# Nanobody swaps against a double zinc ribbon

The target is a double zinc ribbon from Planctomycetota, possibly one domain of a larger protein: MLTIGTCRLCGAGPLGLRRCGVCRRVVVLCDECDAAWPTADTGVRPTYSIEGDMPCPGCRASLVSDGSGWATRDEALEASWDIPMDGLREVPANDPAPPLRGN

The starting nanobody, numbered sequentially along its chain, is: QVQLQESGGGSVQAGGSLKLSCAASGRTSRLPAIGWFRQAPGQDREFVATIFWGGVAFYADSVKGRFTISRDNAKNTGYLQMNSLKPEDTAVYYCAARPLRGETNSREYAYWGQGTQVTVSS

Computed backbone of the complex, before any changes:
Amino acid sequence: MLTIGTCRLCGAGPLGLRRCGVCRRVVVLCDECDAAWPTADTGVRPTYSIEGDMPCPGCRASLVSDGSGWATRDEALEASWDIPMDGLREVPANDPAPPLRGN
Amino acid sequence: QVQLQESGGGSVQAGGSLKLSCAASGRTSRLPAIGWFRQAPGQDREFVATIFWGGVAFYADSVKGRFTISRDNAKNTGYLQMNSLKPEDTAVYYCAARPLRGETNSREYAYWGQGTQVTVSS
Repeated sequence: MLTIGTCRLCGAGPLGLRRCGVCRRVVVLCDECDAAWPTADTGVRPTYSIEGDMPCPGCRASLVSDGSGWATRDEALEASWDIPMDGLREVPANDPAPPLRGN
Repeated sequence: QVQLQESGGGSVQAGGSLKLSCAASGRTSRLPAIGWFRQAPGQDREFVATIFWGGVAFYADSVKGRFTISRDNAKNTGYLQMNSLKPEDTAVYYCAARPLRGETNSREYAYWGQGTQVTVSS
């Protein structure tokens, strides 16, 4: 997944660029604590659900539903994601298997 | 493995205050989140509050404005300040913690305390 850095909320997780499967926005999602932000400004209060459904900060649809996924560089560019692209790094998700878990 | 020990429960009259503590011990990696849940007799366990390592907190609607969750990362200890207590707050209160995913493959609270009784009389 493309990451903008380490989550300051939980102090551990990579902040990944996540594409919403419904509204198609690219948002920030912590792959450890499941908090989400509409932009790279993670100093604002995140969207979070104790139920683990990871609501999109833009449209409230689940960020783990069908059609969602970790954004590609092209998807981030198309979404007008205004972060220096040389500051984005590719890191493994918490599951080191391919994005589709063998199924 | 992490053990959680609650303390600070007891009996108070309605309108009173209590402060619960949750001390984590054992092999303590960073705990991304510490939370409180409660269970009244004959009811399902209910979420009360959670606080992330960075200090951001989330509350159930039923306790917003009355309860404040905090944590001391140096001590691996969480706190729940409960003010303006109501008889409806009577329950066993459980501390829970989320491990890092490298320790489990789950996004759930995996560590639980034994619970502490809070009784609010009218």

Every structure and binding effect described here is a computed prediction, not a measurement.

## Round 1

What would you expect the binder swaps F58P/R101Y/Y109D to do to binding strength, if anything?

Result: Probably weaken it. In the starting design, binder F58 rests against target R45, P46 and Y48, binder R101 forms salt bridges with target D31 and D34, and binder Y109 leans on target I50. The variant cannot be placed reliably, so the loss of these aromatic rings and the positive charge is only a plausible cause. The starting design remains the current lead.

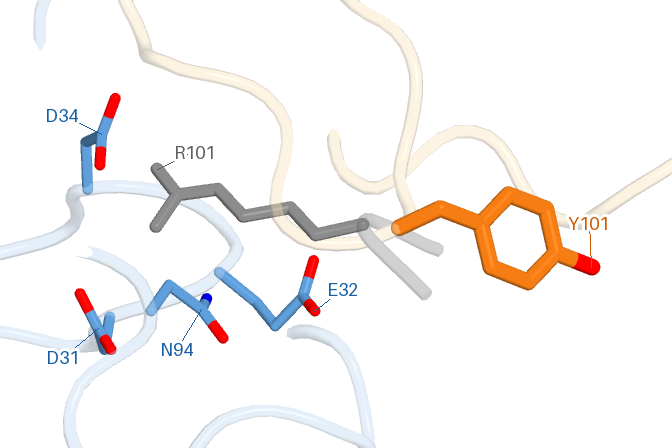
R101Y beside target D31, E32, D34 and N94, with the old side chain gray, the new one orange and target residues blue. These views use one predicted model apiece and draw its polar contacts as dashes; the text counts only contacts that most of the models share.

## Round 2

Which direction does affinity move with F52R/R101I/R107L?

Result: Sharply downward, by prediction, with no dependable pose. Binder F52, in CDR2, normally sits among target L9, C33 and Y48, a largely nonpolar setting that probably suits arginine poorly. The CDR3 swaps also remove the arginines at 101 and 107 that pair with target D31 and D34. Either change could be responsible, and the variant is dropped.

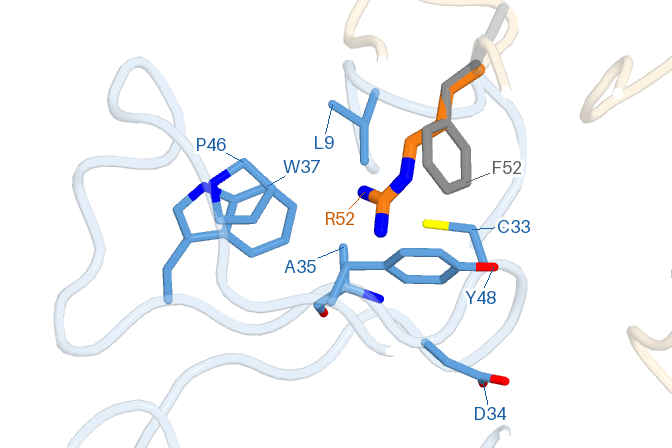
F52R laid onto the earlier pose, near target L9, C33 and Y48.

## Round 3

What do you predict N105D/R107L does to target engagement?

Result: Probably very little. Binder L107 gives up the arginine's salt bridges to target D31 and D34, while binder D105 merely brushes target N103. Binder R101 gains a hydrogen bond to the backbone of target E32, which may compensate. The charge at 107 appears dispensable here, but neither swap is kept.

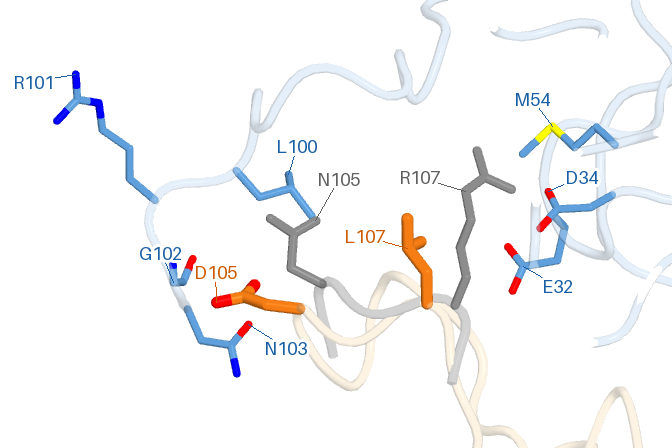
N105D/R107L with target E32, D34, M54 and N103.

## Round 4

Would R30Y/R98E hurt how this binder sticks to the target?

Result: Yes, it is predicted to hurt badly, so the current lead stays. Binder R30 ordinarily hydrogen-bonds to the backbone of target G11. Binder R98 bonds to the backbone of target E32 and C33 and pairs with D34. No trustworthy pose emerges, but a glutamate facing this acidic patch would probably be repelled.

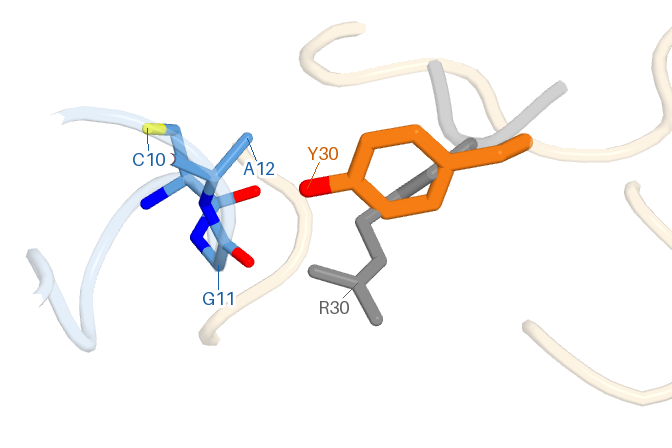
R30Y laid onto the earlier pose, beside target C10, G11 and A12.

## Round 5

Is binding better after R30S/G102S, or not?

Result: Not better; it is predicted to be about the same. Binder S30, in CDR1, loses the arginine's hold on target G11, and binder S102 only grazes target E32. The salt bridge from binder R101 to target D34 also disappears. These lost contacts seem to matter little, and the swaps are set aside.

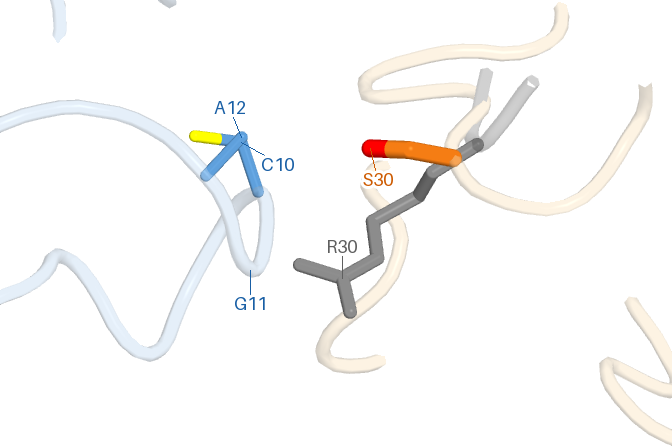
R30S near target C10, G11 and A12.

## Round 6

Weaker or stronger: the binder with F52W/P99R?

Result: Weaker, the prediction says, and the pair is discarded. Tryptophan may be too bulky for the space binder F52 occupies between target L9, C33 and Y48. Binder P99 hardly meets target E32, but its rigid ring could help shape CDR3. With the variant's placement uncertain, both explanations are tentative.

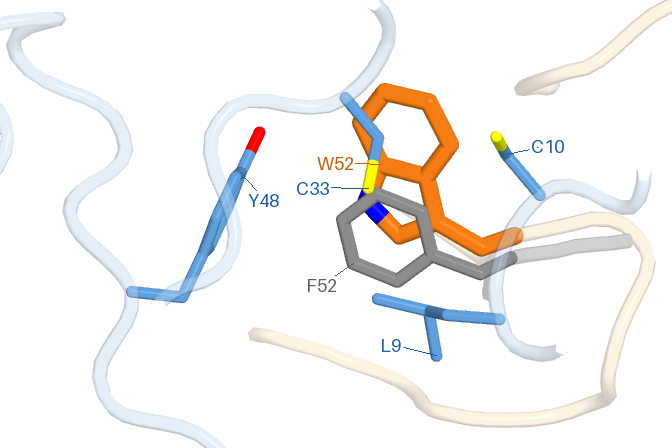
F52W among target L9, C10, C33 and Y48.

## Round 7

What, if anything, would you expect F52Y/P99G/Y109H to do to binding strength?

Result: Probably weaken it. Tyrosine adds a hydroxyl to the ring facing target L9, C33 and Y48, glycine may loosen CDR3, and histidine offers target I50 a smaller, more polar partner. The variant has no reliable pose, and no single swap can be blamed. The current lead stands.

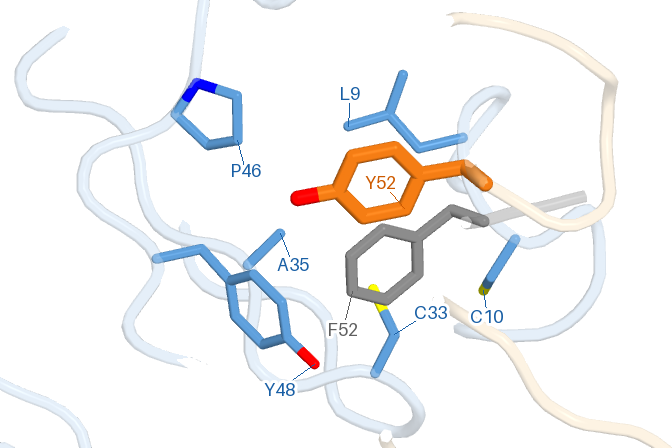
F52Y with target L9, C33, P46 and Y48.

## Round 8

Which way does affinity for the target move with G54F/A57Q?

Result: Downward, as computed, so neither swap is kept. Both original residues act through their main chain: binder G54 hydrogen-bonds to the backbone of target L9, and binder A57 to target R45. A large ring at 54 or a longer side chain at 57 might disturb that close approach, though the new geometry is unresolved.

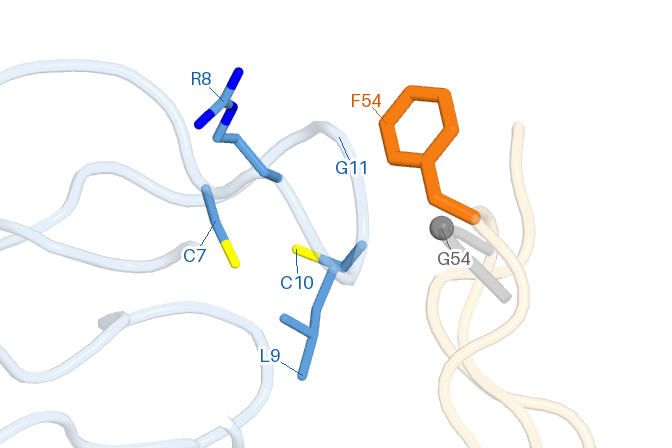
G54F beside target R8, L9 and C10.

## Round 9

What consequence do you predict for target engagement from P32I/E108R/A110T?

Result: Probably much stronger engagement, and this variant becomes the current lead. Binder P32, in CDR1, only skims target C10 and E32, whereas I32 settles against C10, E32 and C33. Its branched hydrocarbon plausibly fills space that proline leaves open.

In CDR3, binder R108 just reaches target N103, and T110, like the alanine before it, makes no lasting contact. Reversing the charge at 108 may still suit an acidic target. I32 offers the clearest structural explanation, but its share is not isolated.

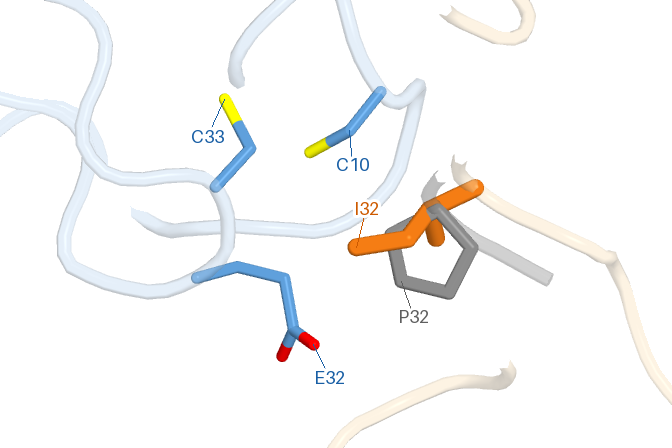
P32I with target C10, E32 and C33.

## Round 10

Would I32R/F52L/R107Y hurt the binder's grip on the target?

Result: Yes, a large loss is predicted, and the variant is dropped. Binder I32 and F52 both lie against target C33, so adding a charge at one and removing the ring at the other may spoil a shared nonpolar patch. The charge that binder R107 presents to target D31 and D34 also goes. No pose is firm enough to check this.

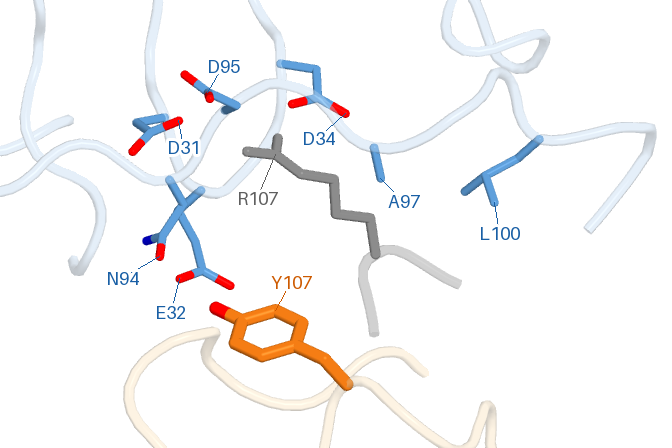
R107Y laid onto the earlier pose, near target D31, E32 and D34.

## Round 11

Is binding better after L100Y/R108I, or not?

Result: Not better; it is expected to be worse. Binder Y100 presses on target A12 and E32 more fully than leucine does, while binder I108 trades a glancing contact with target N103 for one with target R101. The contacts do not explain the decline, though the lost positive charge may contribute. The current lead is unchanged.

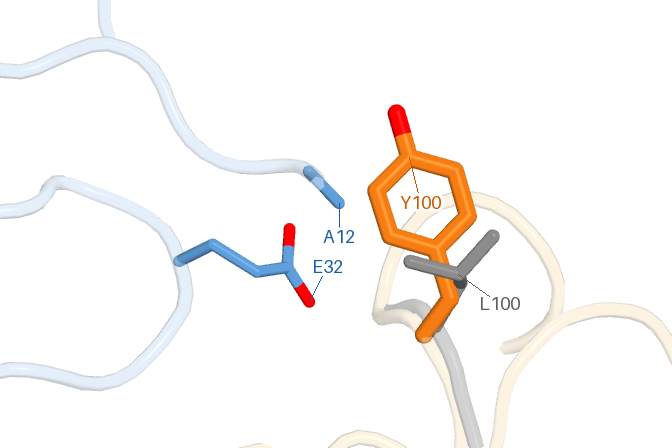
L100Y beside target A12 and E32.

## Round 12

Weaker or stronger: the binder with F52V/A57I/R101K?

Result: Weaker, as modelled, so the swaps are left behind. Binder V52 still meets target L9 and Y48 but no longer reaches C33. Binder I57 keeps its backbone bond to target R45, and binder K101 pairs with target D31 and D34. Elsewhere, binder T50 gains target Y48 while binder Y109 loses target I50. The smaller side chain at 52 is a reasonable suspect.

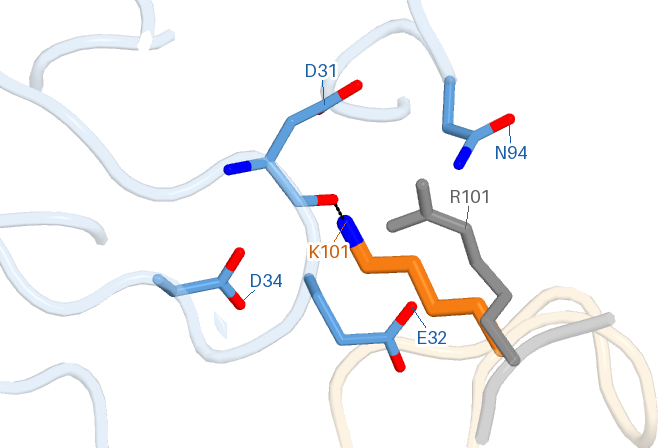
R101K with target D31, E32, D34 and N94.

## Round 13

What would you expect F58W/R107I/R108G to do to the strength of binding?

Result: Probably next to nothing. Binder W58 covers target R45, P46 and Y48, adding P46 relative to the current lead. Binder I107 loses the salt bridges to target D31 and D34, and binder R101 loses its own to target D31. The broader ring may offset these losses, or they may simply be cheap, as round 3 suggests for 107. Nothing is carried forward.

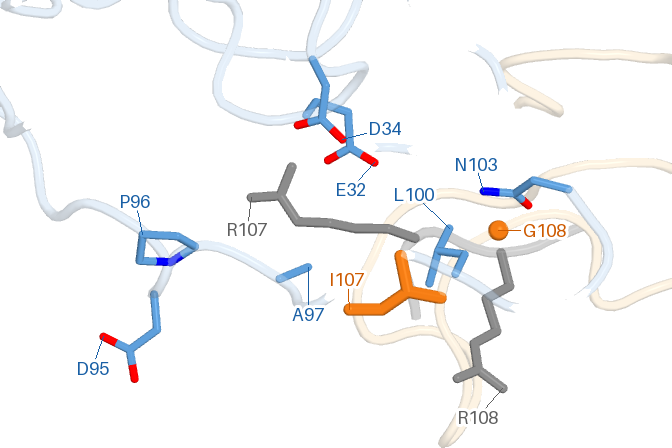
R107I/R108G near target D34, A97, L100 and N103.

## Round 14

In which direction does affinity move with F52W/R108K?

Result: Steeply downward in the prediction, and the current lead holds. Binder W52 keeps target L9, C33 and Y48 and adds C10, while binder K108 rests against target E51, so lost contacts are not the explanation. Because lysine preserves the charge and tryptophan also features in the decline of round 6, crowding at 52 is a plausible inference.

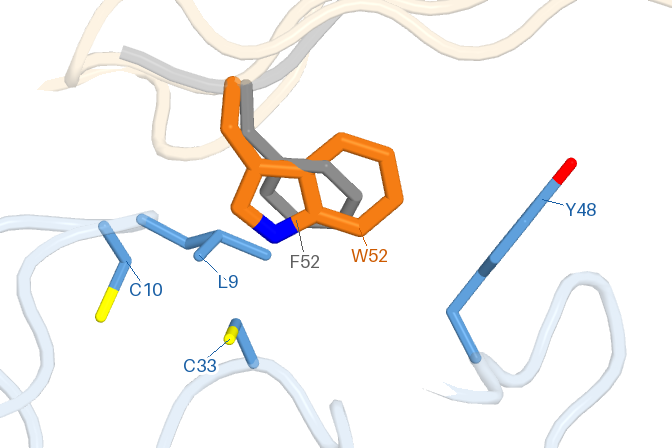
F52W beside target L9, C10, C33 and Y48.

## Round 15

Would R30H/F52I/L100G hurt how well the binder holds on?

Result: Yes, it is predicted to hurt, and the set is dropped. Binder H30 loses the hydrogen bonds to the backbone of target C10 and G11, and binder G100 scarcely reaches target E32. Binder I52 exchanges target C33 for C10. As in round 12, binder T50 gains target Y48 and binder Y109 leaves target I50; binder I32 also slips off target E32. The repetition suggests that a ring at 52 helps seat the wider interface.

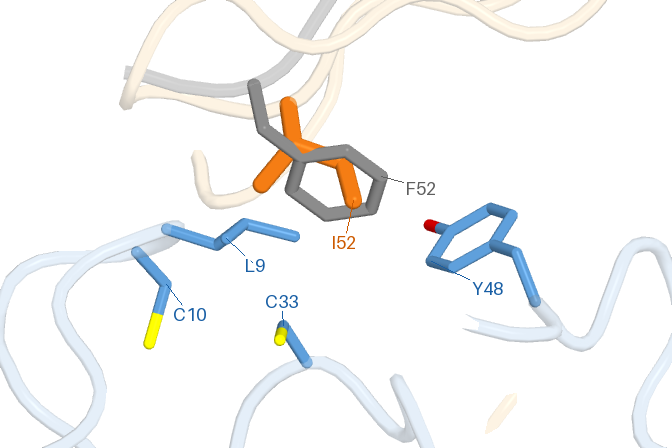
F52I among target L9, C10, C33 and Y48.

## Round 16

Does V56F/L100R make binding better, or not?

Result: No, the computed binding is worse. Binder F56 lies on target L9 just as valine does, finding no new partner. Binder R100 leans on target A12 without forming a salt bridge to nearby E32, and binder R98 gains contact with target C33. These contacts give no clear reason for the loss. Both swaps are discarded.

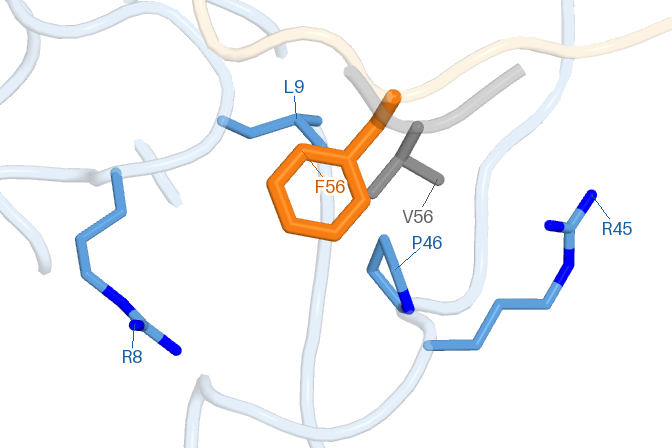
V56F near target R8, L9, R45 and P46.

## Round 17

What do you predict for target engagement after I32H/A57Q/F58V?

Result: Probably far weaker engagement, leaving the current lead in place. Histidine puts a polar ring where binder I32 fits against target C10, E32 and C33, and valine removes the aromatic face that binder F58 offers target R45 and Y48. The backbone bond from binder 57 to target R45 might survive, but the pose is too uncertain to tell.

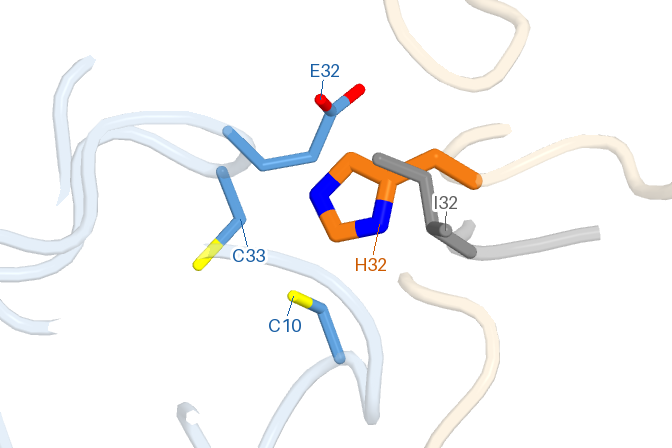
I32H beside target C10, E32 and C33.

## Round 18

Weaker or stronger: the binder with F58I/R101K/R107Q?

Result: Much weaker, by prediction, and the variant is dropped. The binder shifts on the target. Its I58 meets target Y48 and I50 but leaves R45, and binder A57 loses its backbone bond to that arginine. Binder K101 pairs with target D34 instead of D31, while binder Q107 makes only glancing contacts. Since rounds 3 and 13 tolerate losing R107, the missing ring at 58 is a likelier cause, perhaps compounded by the CDR3 swaps.

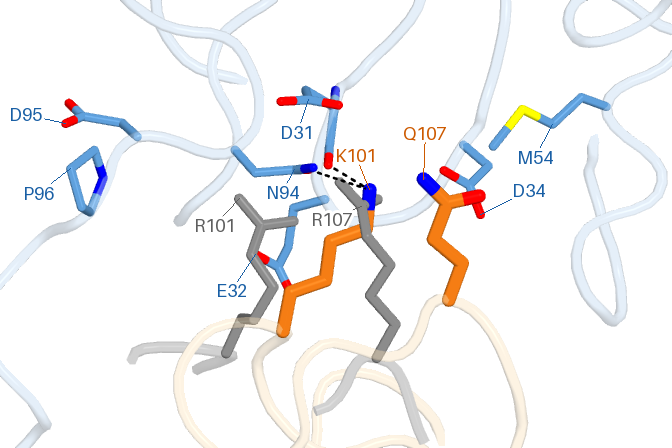
R101K/R107Q with target D31, E32, D34 and M54.

## Round 19

What would you expect F52Y/G54N to do to binding strength, if anything?

Result: Probably strengthen it, and the variant becomes the current lead. Binder N54 preserves the main-chain hydrogen bond with target L9, adds a bond to the backbone of target R8, and nestles against both residues. A compact polar side chain seems well suited to this exposed backbone.

Binder Y52 keeps target L9 and C33 but releases Y48, which binder F47 and T50 now contact. Binder R98 gains a hydrogen bond to the backbone of target C33, while binder R30 and W53 stop resting on target G11. Neither swap is tested alone, and F52Y also appears in the decline of round 7, so the credit belongs to the pair.

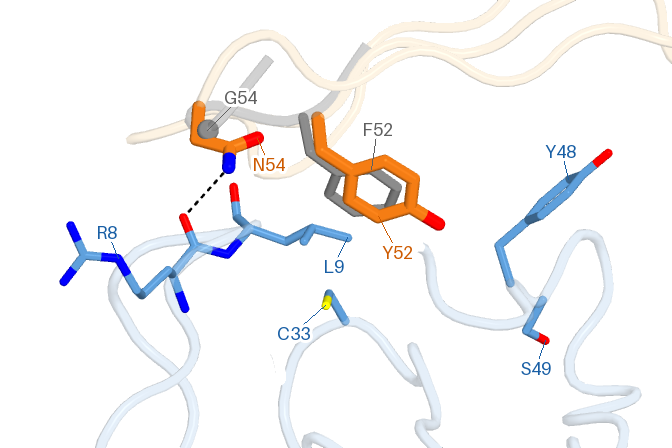
F52Y/G54N with target R8, L9, C33 and Y48.

## What this target wants from a binder

The best design overall comes from round 19 and carries P32I/F52Y/G54N/E108R/A110T: QVQLQESGGGSVQAGGSLKLSCAASGRTSRLIAIGWFRQAPGQDREFVATIYWNGVAFYADSVKGRFTISRDNAKNTGYLQMNSLKPEDTAVYYCAARPLRGETNSRRYTYWGQGTQVTVSS

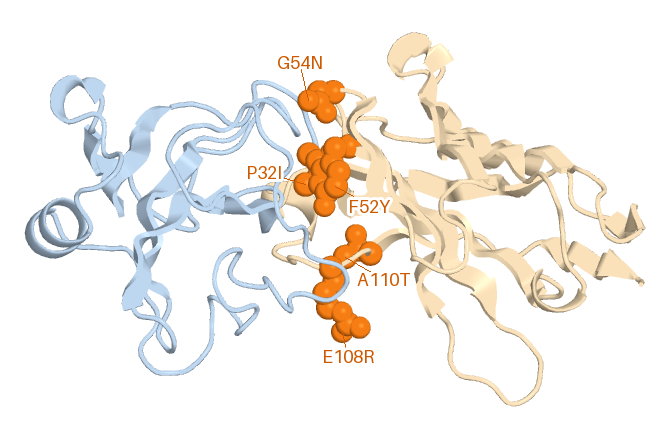
The whole final complex, with the target pale blue, the binder pale orange and side chains that differ from the start as orange spheres.

This design is predicted to bind far better than the starting nanobody, with moderate confidence in its modelled interface. Because the swaps come in groups, preferences at single positions remain inferences.

Around target L9, C10 and C33, the predictions favor a branched nonpolar side chain such as isoleucine at binder 32, and phenylalanine or tyrosine at 52. Binder W53 and N54 hold the target backbone at R8 and L9. Over target R45, P46 and Y48, an aromatic ring at binder 58 is favored, alongside the backbone bond from A57. Binder F37, F47 and Y109 cover target I50.

Facing the acidic target residues D31, E32 and D34, the predictions favor a positively charged CDR3 that retains R98 and R101. Binder R107 appears more replaceable, as does R30 in CDR1.

The predictions disfavor variants with an acid at binder 98, arginine or histidine at 32, a nonaromatic residue at 58, or tryptophan, arginine or an aliphatic side chain at 52. Variants with bulkier nonpolar or aromatic groups at 54, 56 or 100 also fare worse, so extra contact alone does not promise better predicted binding.